# Minibinder design against a collagenase NC10/endostatin domain-containing protein

The target was a collagenase NC10/endostatin domain-containing protein from Acanthomorphata.

Target sequence: LSQGPKGDSVLGPAGLPGVPGPPGAPGFGRPGPVGPPGPPGPPGPPLDSSPLKLTLVALNQPHSGDMMGLDVADRMCYEQAKAMGLAPNYRAFISSHKQDLVHVVYPGFRETLPVTNLRGDVMFQNWRSIFSGNGGSFSPRIPIYSFDGRDVLLDPFWPKKSIWHGSTSRGLRMVDKHCETWRADDLSVTGQSSSLTSGLLLGQQTRSCSNEYIVLCIETHKNL

Starting binder sequence: GADAVYREIQRLFELMFVEYMKLQAAVARGDRRAARKALRAFRKLLKRLRRYVKKYRKYAGRSPYLAAKYRNADRKLRKVERLFRRLEREVRRL

Here is the predicted structure of the unmutated complex.
């Protein structure tokens, strides 16, 4: 079983490694919480192996409605995944004027893969089930982690436990509830949001874009 | 501490948004009395917001993180002051 310099694909290893505990977050001048312990295990599967799940992860910072646009929000998801050694095919969990949230994941994976947090805890049976019209209900006991491993529901670094999403309960874009294409944080501009403490990803609260909320990212996997 | 002051700033923005919505609804239906009431409530919240942003400024020197949060809060305060002047004009025209 010793590793040679040989080619690429091998059968995937038993069990994936856990997410490493993050360093203490900077923030309010205090150390952040200790990250979860990493499990033992072999290296992850080769890059060309079939996906087993879709991971839902929070950006490492709260954001107002001014994310400098969808492309920058997507770029933040990409860069933060990359910084943690993850495959960087993550995109922002938001609708915009040009994109429905429900369509962000590659079509072949919308009904076939569970949606999990960074630790592999299943939040939804599949991507499609989030958008059934009932608000994307999940157990609020399941933690949602930032890329750097903090539990956003417990960590005071996110004092507001809401997310931006800009979407109907079915994951479709809304005409004017996307913070002017995610480029405005003015008090009078609005975006659609959801309270995570209500156990909903797609709750329907219209809020001022001046609010600094959690932004989620979803693993989309590249085209096959 | 700094966290508590920042949370109050956030709460004040939320309360001001509620008054903003009341004001816009009153303007839309031509209700001058309700619009003036919401404008007065907004002004009162804005005075408190100014005080808390000033209070938060004293923490800005403690770290680059807190300095950035202060600058962001101060920038939003200036936007809201401009909004208030626009709302005054809207109510005056009613």
């Amino acid at each position: 079983l010793s590793q040679g310099p040989k080619g690429d694909s091998v059968l995937g290893p038993a069990g994936l490694p856990g997410v490493p505990g993050p360093p203490g977050a900077p923030g309010f001048g205090r150390p952040g919480p200790v990250g979860p312990p990493g499990p033992p295990g072999p290296p992850g599967p080769p890059l060309d192996s079939s996906p087993l799940k879709l991971t839902l992860v929070a950006l490492n910072q709260p954001h107002s409605g001014d994310m400098m646009g969808l492309d920058v929000a997507d770029r933040m998801c990409y860069e933060q995944a990359k910084a943690m050694g993850l495959a960087p095919n993550y995109r922002a969990f938001i609708s915009s004027h040009k994109q429905d949230l429900v369509h962000v994941v590659y079509p072949g994976f919308r009904e076939t893969l569970p949606v999990t947090n960074l630790r592999g805890d299943v939040m939804f049976q599949n991507w499609r089930s989030i958008f059934s019209g009932n608000g994307g209900s999940f157990s609020p006991r399941i933690p949602i982690y930032s890329f750097d491993g903090r539990d956003v529901l417990l960590d005071p670094f996110w004092p507001k436990k809401s997310i931006w999403h800009g979407s109907t309960s079915r994951g479709l874009r809304m005409v004017d509830k996307h913070c002017e294409t995610w480029r405005a944080d003015d008090l009078s501009v609005t975006g659609q949001s959801s309270s995570l403490t209500s156990g909903l990803l797609l709750g329907q609260q219209t809020r001022s874009c001046s609010n600094e909320y959690i932004v989620l990212c979803i693993e989309t996997h590249k085209n096959l | 501490g700094a966290d508590a002051v920042y949370r109050e700033i956030q709460r004040l923005f939320e309360l001001m948004f509620v008054e903003y919505m009341k004001l816009q609804a009153a303007v839309a239906r031509g209700d001058r009395r309700a619009a003036r009431k919401a404008l007065r409530a907004f002004r009162k919240l804005l005075k408190r917001l100014r005080r808390y942003v000033k209070k938060y400024r004293k923490y800005a020197g403690r770290s680059p993180y807190l300095a950035a949060k202060y600058r962001n809060a101060d920038r939003k305060l200036r936007k809201v002051e401009r909004l208030f002047r626009r709302l005054e004009r809207e109510v005056r025209r009613l």

Nothing was measured experimentally; all structures and effects on binding were predicted by computation.

## Helices 1 and 3 around target D185–S188

The first variant carried Y20→Q in binder helix 1, where the tyrosine rested against target S188. Compared with the starting design, which served as the reference, it was predicted to diminish binding greatly. The binder could not be placed reliably on the target, perhaps because a flexible amide was a poor substitute for a broad ring.

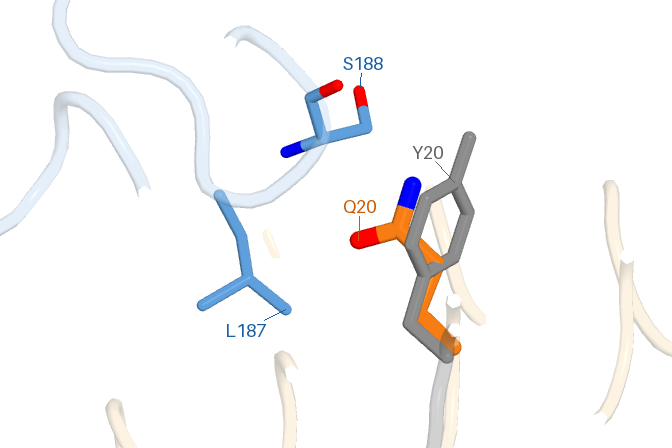
Y20→Q overlaid on the reference pose near target L187 and S188, with the old side chain gray, the new one orange and target residues blue. These views use one predicted model apiece and draw its polar contacts as dashes; the text counts only contacts that most of the models share.

F17→Y/K76→Y changed two binder helices. F17 in helix 1 lay against target L187, T190, R207 and S208, while K76 in helix 3 touched target D185, hydrogen-bonded to the S210 backbone and formed a salt bridge with E212. The modelled interaction became much weaker, with no dependable pose. Losing the positive charge or crowding either site could have been responsible.

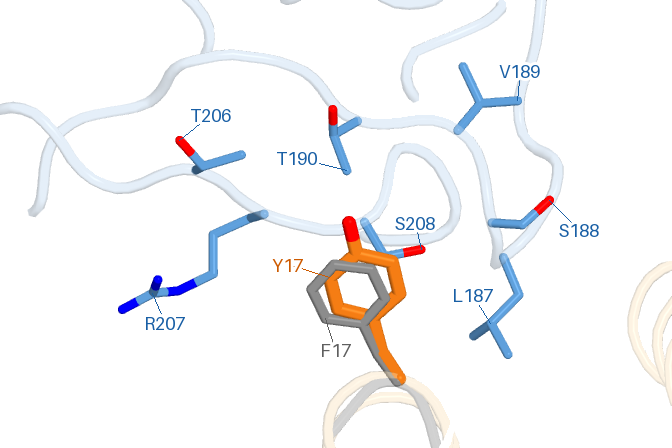
F17→Y overlaid on the reference pose among target L187, T190, R207 and S208.

K76→R exchanged that same lysine, with its links to target D185, S210 and E212, for another positive residue. This was predicted to diminish binding. Arginine kept all three partners and even added a salt bridge to D185, so the contacts did not explain the loss.

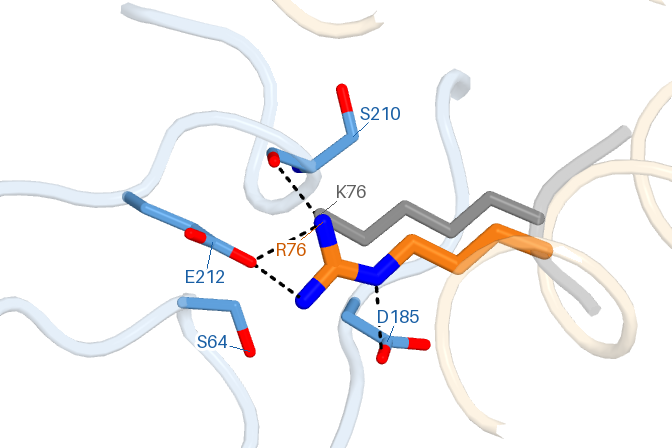
K76→R beside target S64, D185, S210 and E212.

With Y20→V, a small branched side chain replaced the binder ring that met target S188. The modelled interaction weakened sharply. Valine still reached S188, suggesting that contact alone was insufficient and that tyrosine's size or shape mattered.

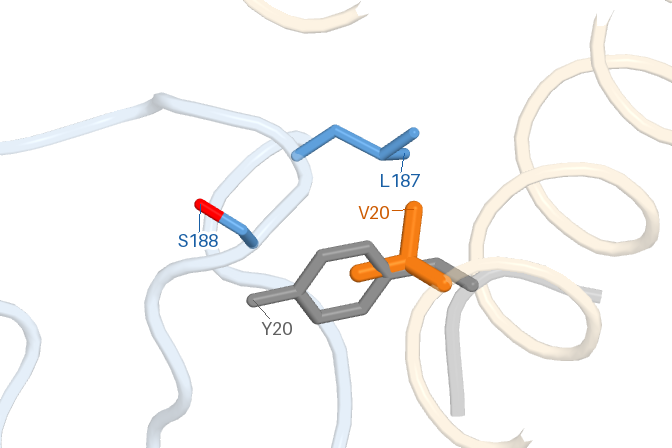
Y20→V beside target L187 and S188.

## Peripheral positions on helices 2 and 3

R48→Q/R51→A removed two arginines from binder helix 2, neither in sustained contact with the target. Predicted binding was essentially unchanged, and the mutations were not kept. The replacements formed no lasting contacts either, so these charges probably contributed little to recognition.

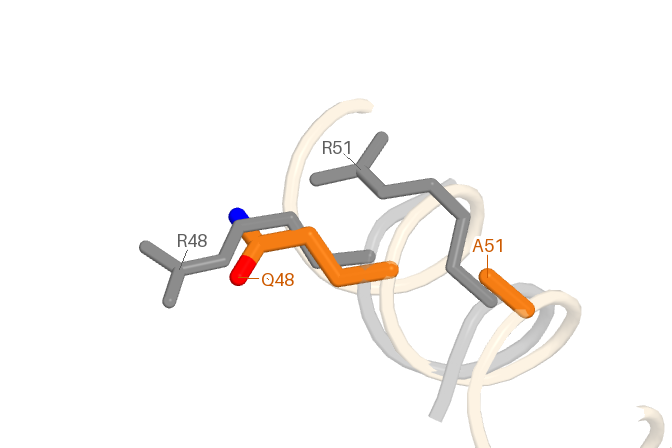
R48→Q/R51→A, with no target residue near enough to be drawn.

K69→Y introduced a ring in binder helix 3, where lysine had no regular target partner. The modelled interaction got weaker. The tyrosine lay against target R30, in the glycine- and proline-rich stretch, and hydrogen-bonded to it, while the binder's pose shifted. The new contact may have come at the expense of the fit at the main site.

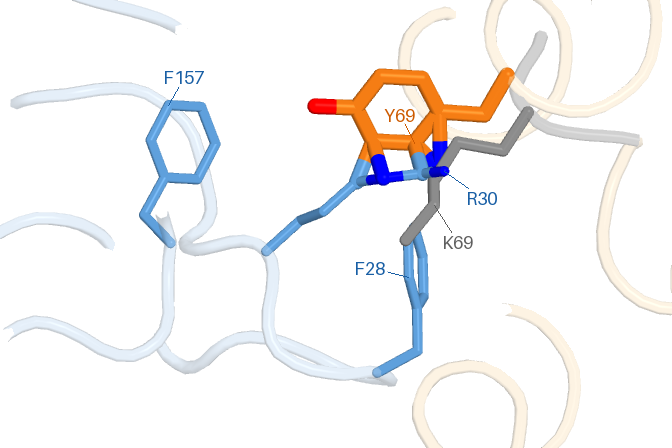
K69→Y with target F28, R30 and F157.

## Helix 1 and its neighbouring helices

D3→E/F13→L altered binder helix 1, where D3 had no persistent contact and F13 leaned on target L187. The modelled interaction stayed about as strong, and the reference was retained. E3 remained unengaged and L13 still met L187, so a smaller hydrophobic side chain appeared adequate there.

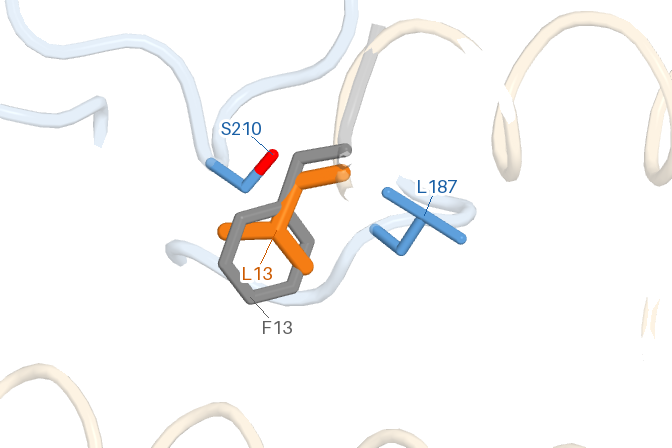
F13→L beside target L187 and S210.

Y20→K/R75→A replaced both the binder tyrosine on target S188 and a helix 3 arginine that formed a salt bridge with target D185. Together they were predicted to diminish binding severely, and no reliable pose emerged. Given the earlier mutations at position 20, losing the tyrosine might have sufficed, which left the value of R75 unresolved.

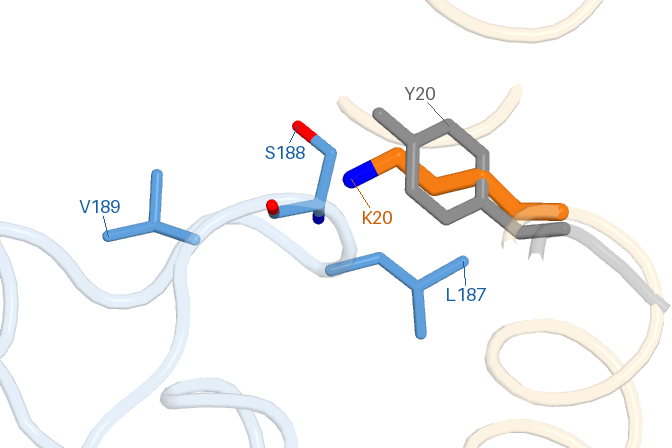
Y20→K overlaid on the reference pose near target L187, S188 and V189.

In Q10→R/K37→R, the original helix 1 glutamine only grazed target P159 and E212, and the helix 2 lysine had no stable target contact. A much weaker modelled interaction resulted, with the binder's placement uncertain. Arginine at position 10 may have been too bulky or been repelled by nearby target K160, although neither mutation was tested alone.

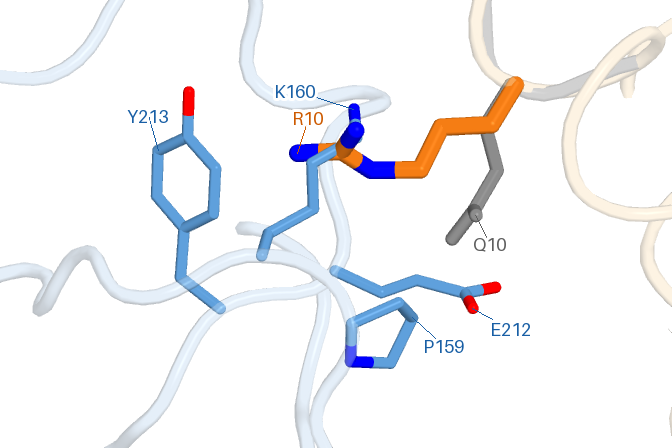
Q10→R overlaid on the reference pose near target P159, K160, E212 and Y213.

F13→L/L66→N again replaced the binder phenylalanine on target L187, this time along with a helix 3 leucine that lacked a consistent target partner. The pair was predicted to boost binding and became the new reference. L13 kept the L187 contact, N66 made no lasting contact, and binder R7 now settled against target P159. Since F13→L had been neutral alongside D3→E, the gain may have involved L66→N, perhaps through a subtle adjustment of the helices, but its contribution was not isolated.

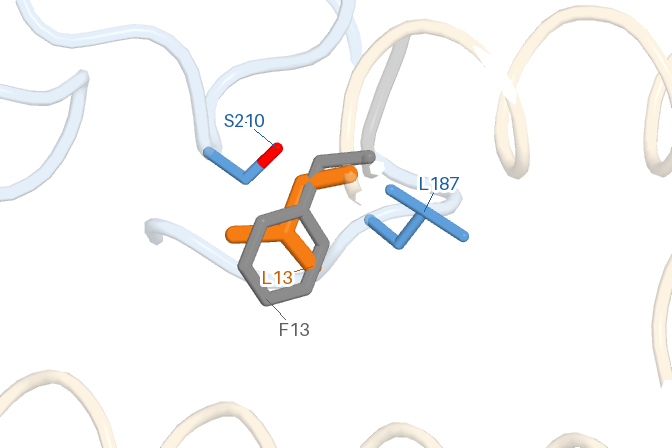
F13→L from the F13→L/L66→N variant, with target L187 and S210.

## Aromatic side chains of helix 1

Y6→N, made on the new reference, removed a binder ring that both pressed against target E212 and hydrogen-bonded to it. The modelled interaction grew weaker. Asparagine held no regular target contact, probably because it was too short. Binder K69 gained a salt bridge to E212, which apparently did not make up for the loss.

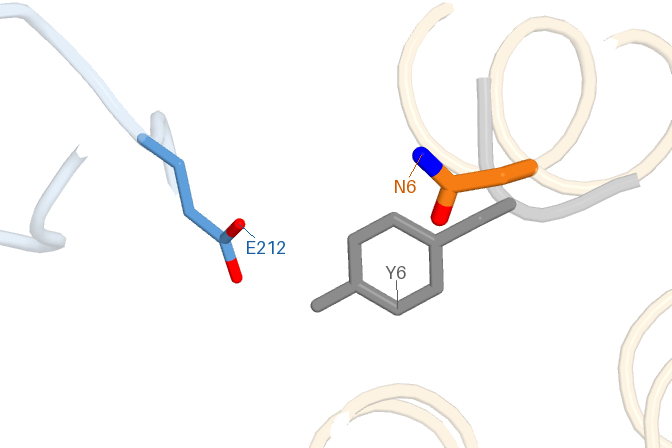
Y6→N beside target E212.

F17→Y on its own added a hydroxyl to the binder ring lying across target L187, T190, R207 and S208. The mutation was predicted to diminish binding. Tyrosine lost the R207 contact but kept the others, and binder K76 gained packing against target S210. The hydroxyl may have disturbed the seating of the ring. The larger loss with F17→Y/K76→Y suggested an added cost from K76→Y, though the references differed.

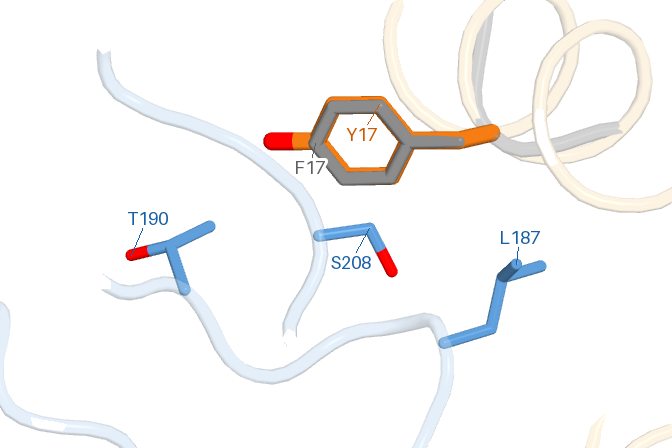
F17→Y with target L187, T190 and S208, the reference binder overlaid on the variant's pose.

F17→L/Y20→I put aliphatic side chains in place of two binder rings, one spanning target L187, T190, R207 and S208 and the other touching S188. The modelled interaction was far weaker, and the pose could not be trusted. Hydrophobicity alone seemed insufficient, although the sensitivity of position 20 meant that F17→L could not be judged separately.

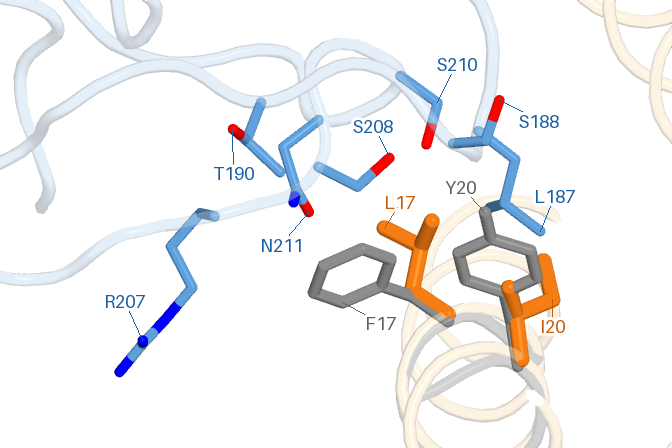
F17→L/Y20→I overlaid on the reference pose near target L187, S188, T190, R207 and S208.

## Contacts with target P159, E212 and L187

R7→N shortened and neutralized the binder helix 1 side chain resting on target P159. It was predicted to boost binding and was carried forward in the reference with F13→L/L66→N. Asparagine touched the same proline, so the contacts offered no clear explanation. One possibility was that removing a flexible, positive side chain reduced repulsion from target K160.

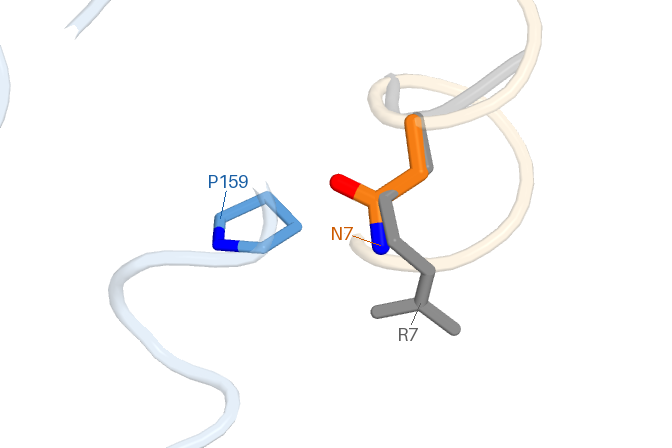
R7→N beside target P159.

Q10→V/V80→F changed the binder glutamine that by then lay against target E212 and a helix 3 valine that met target L187. The combination was predicted to diminish binding greatly and gave no well-defined pose. Phenylalanine may have overfilled the space around L187, or valine may have been a poor neighbour for the charged E212; the two effects could not be separated.

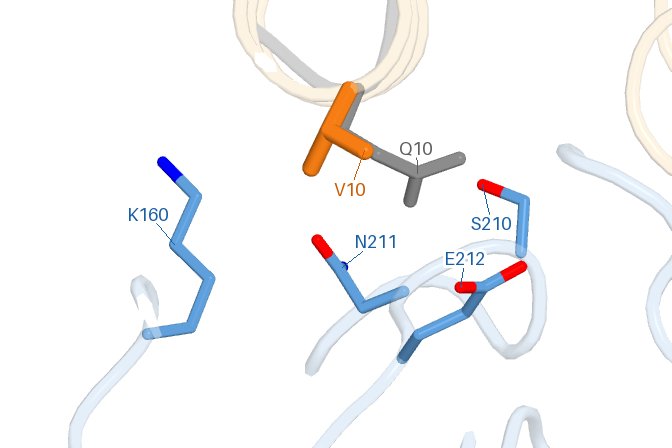
Q10→V overlaid on the reference pose near target K160, S210, N211 and E212.

## The whole interface

The best design carried R7→N/F13→L/L66→N. Its modelled interaction was much stronger than that of the starting design, and its interface was predicted with confidence.

Final binder sequence: GADAVYNEIQRLLELMFVEYMKLQAAVARGDRRAARKALRAFRKLLKRLRRYVKKYRKYAGRSPYNAAKYRNADRKLRKVERLFRRLEREVRRL

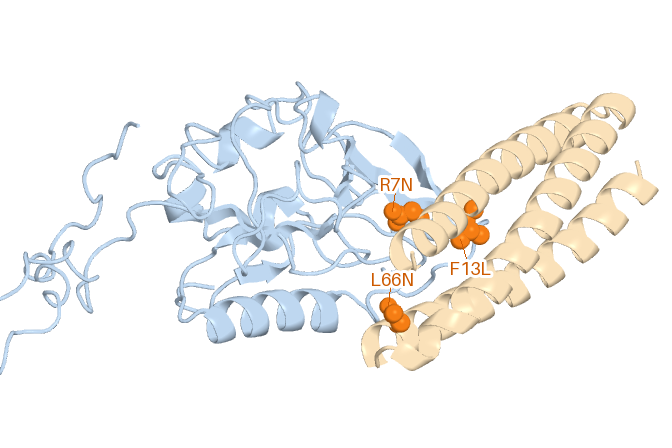
The final complex, with the target pale blue, the binder pale orange and the side chains changed by R7→N/F13→L/L66→N as orange spheres.

The predictions favored a binder that surrounded target L187 with hydrophobic side chains, here L13, F17, F42, V80 and L83. Leucine was sufficient at binder position 13, while phenylalanine was preferred to tyrosine at 17. Binder Y20 on target S188 was especially sensitive, as every variant lacking it showed a large loss in predicted binding.

Around this core, the favored design met the target's charges with complementary groups. Binder Y6 and K76 engaged target E212, and were preferred to asparagine and arginine respectively. Binder R75 and K79 paired with the target's acidic D185–D186 loop, and binder E14 with target K160, though these salt bridges were not tested individually. Nearby, binder Y65 lay against target F157, and asparagine was preferred to arginine at binder position 7 on target P159.

The predictions argued against removing the rings at binder positions 6 and 20, enlarging K76 or placing tyrosine at 69. Changing Q10 and enlarging V80 also looked risky, on the evidence of paired mutations only. Extra contacts did not guarantee stronger predicted binding, and the favored changes preserved the core while adjusting its surroundings.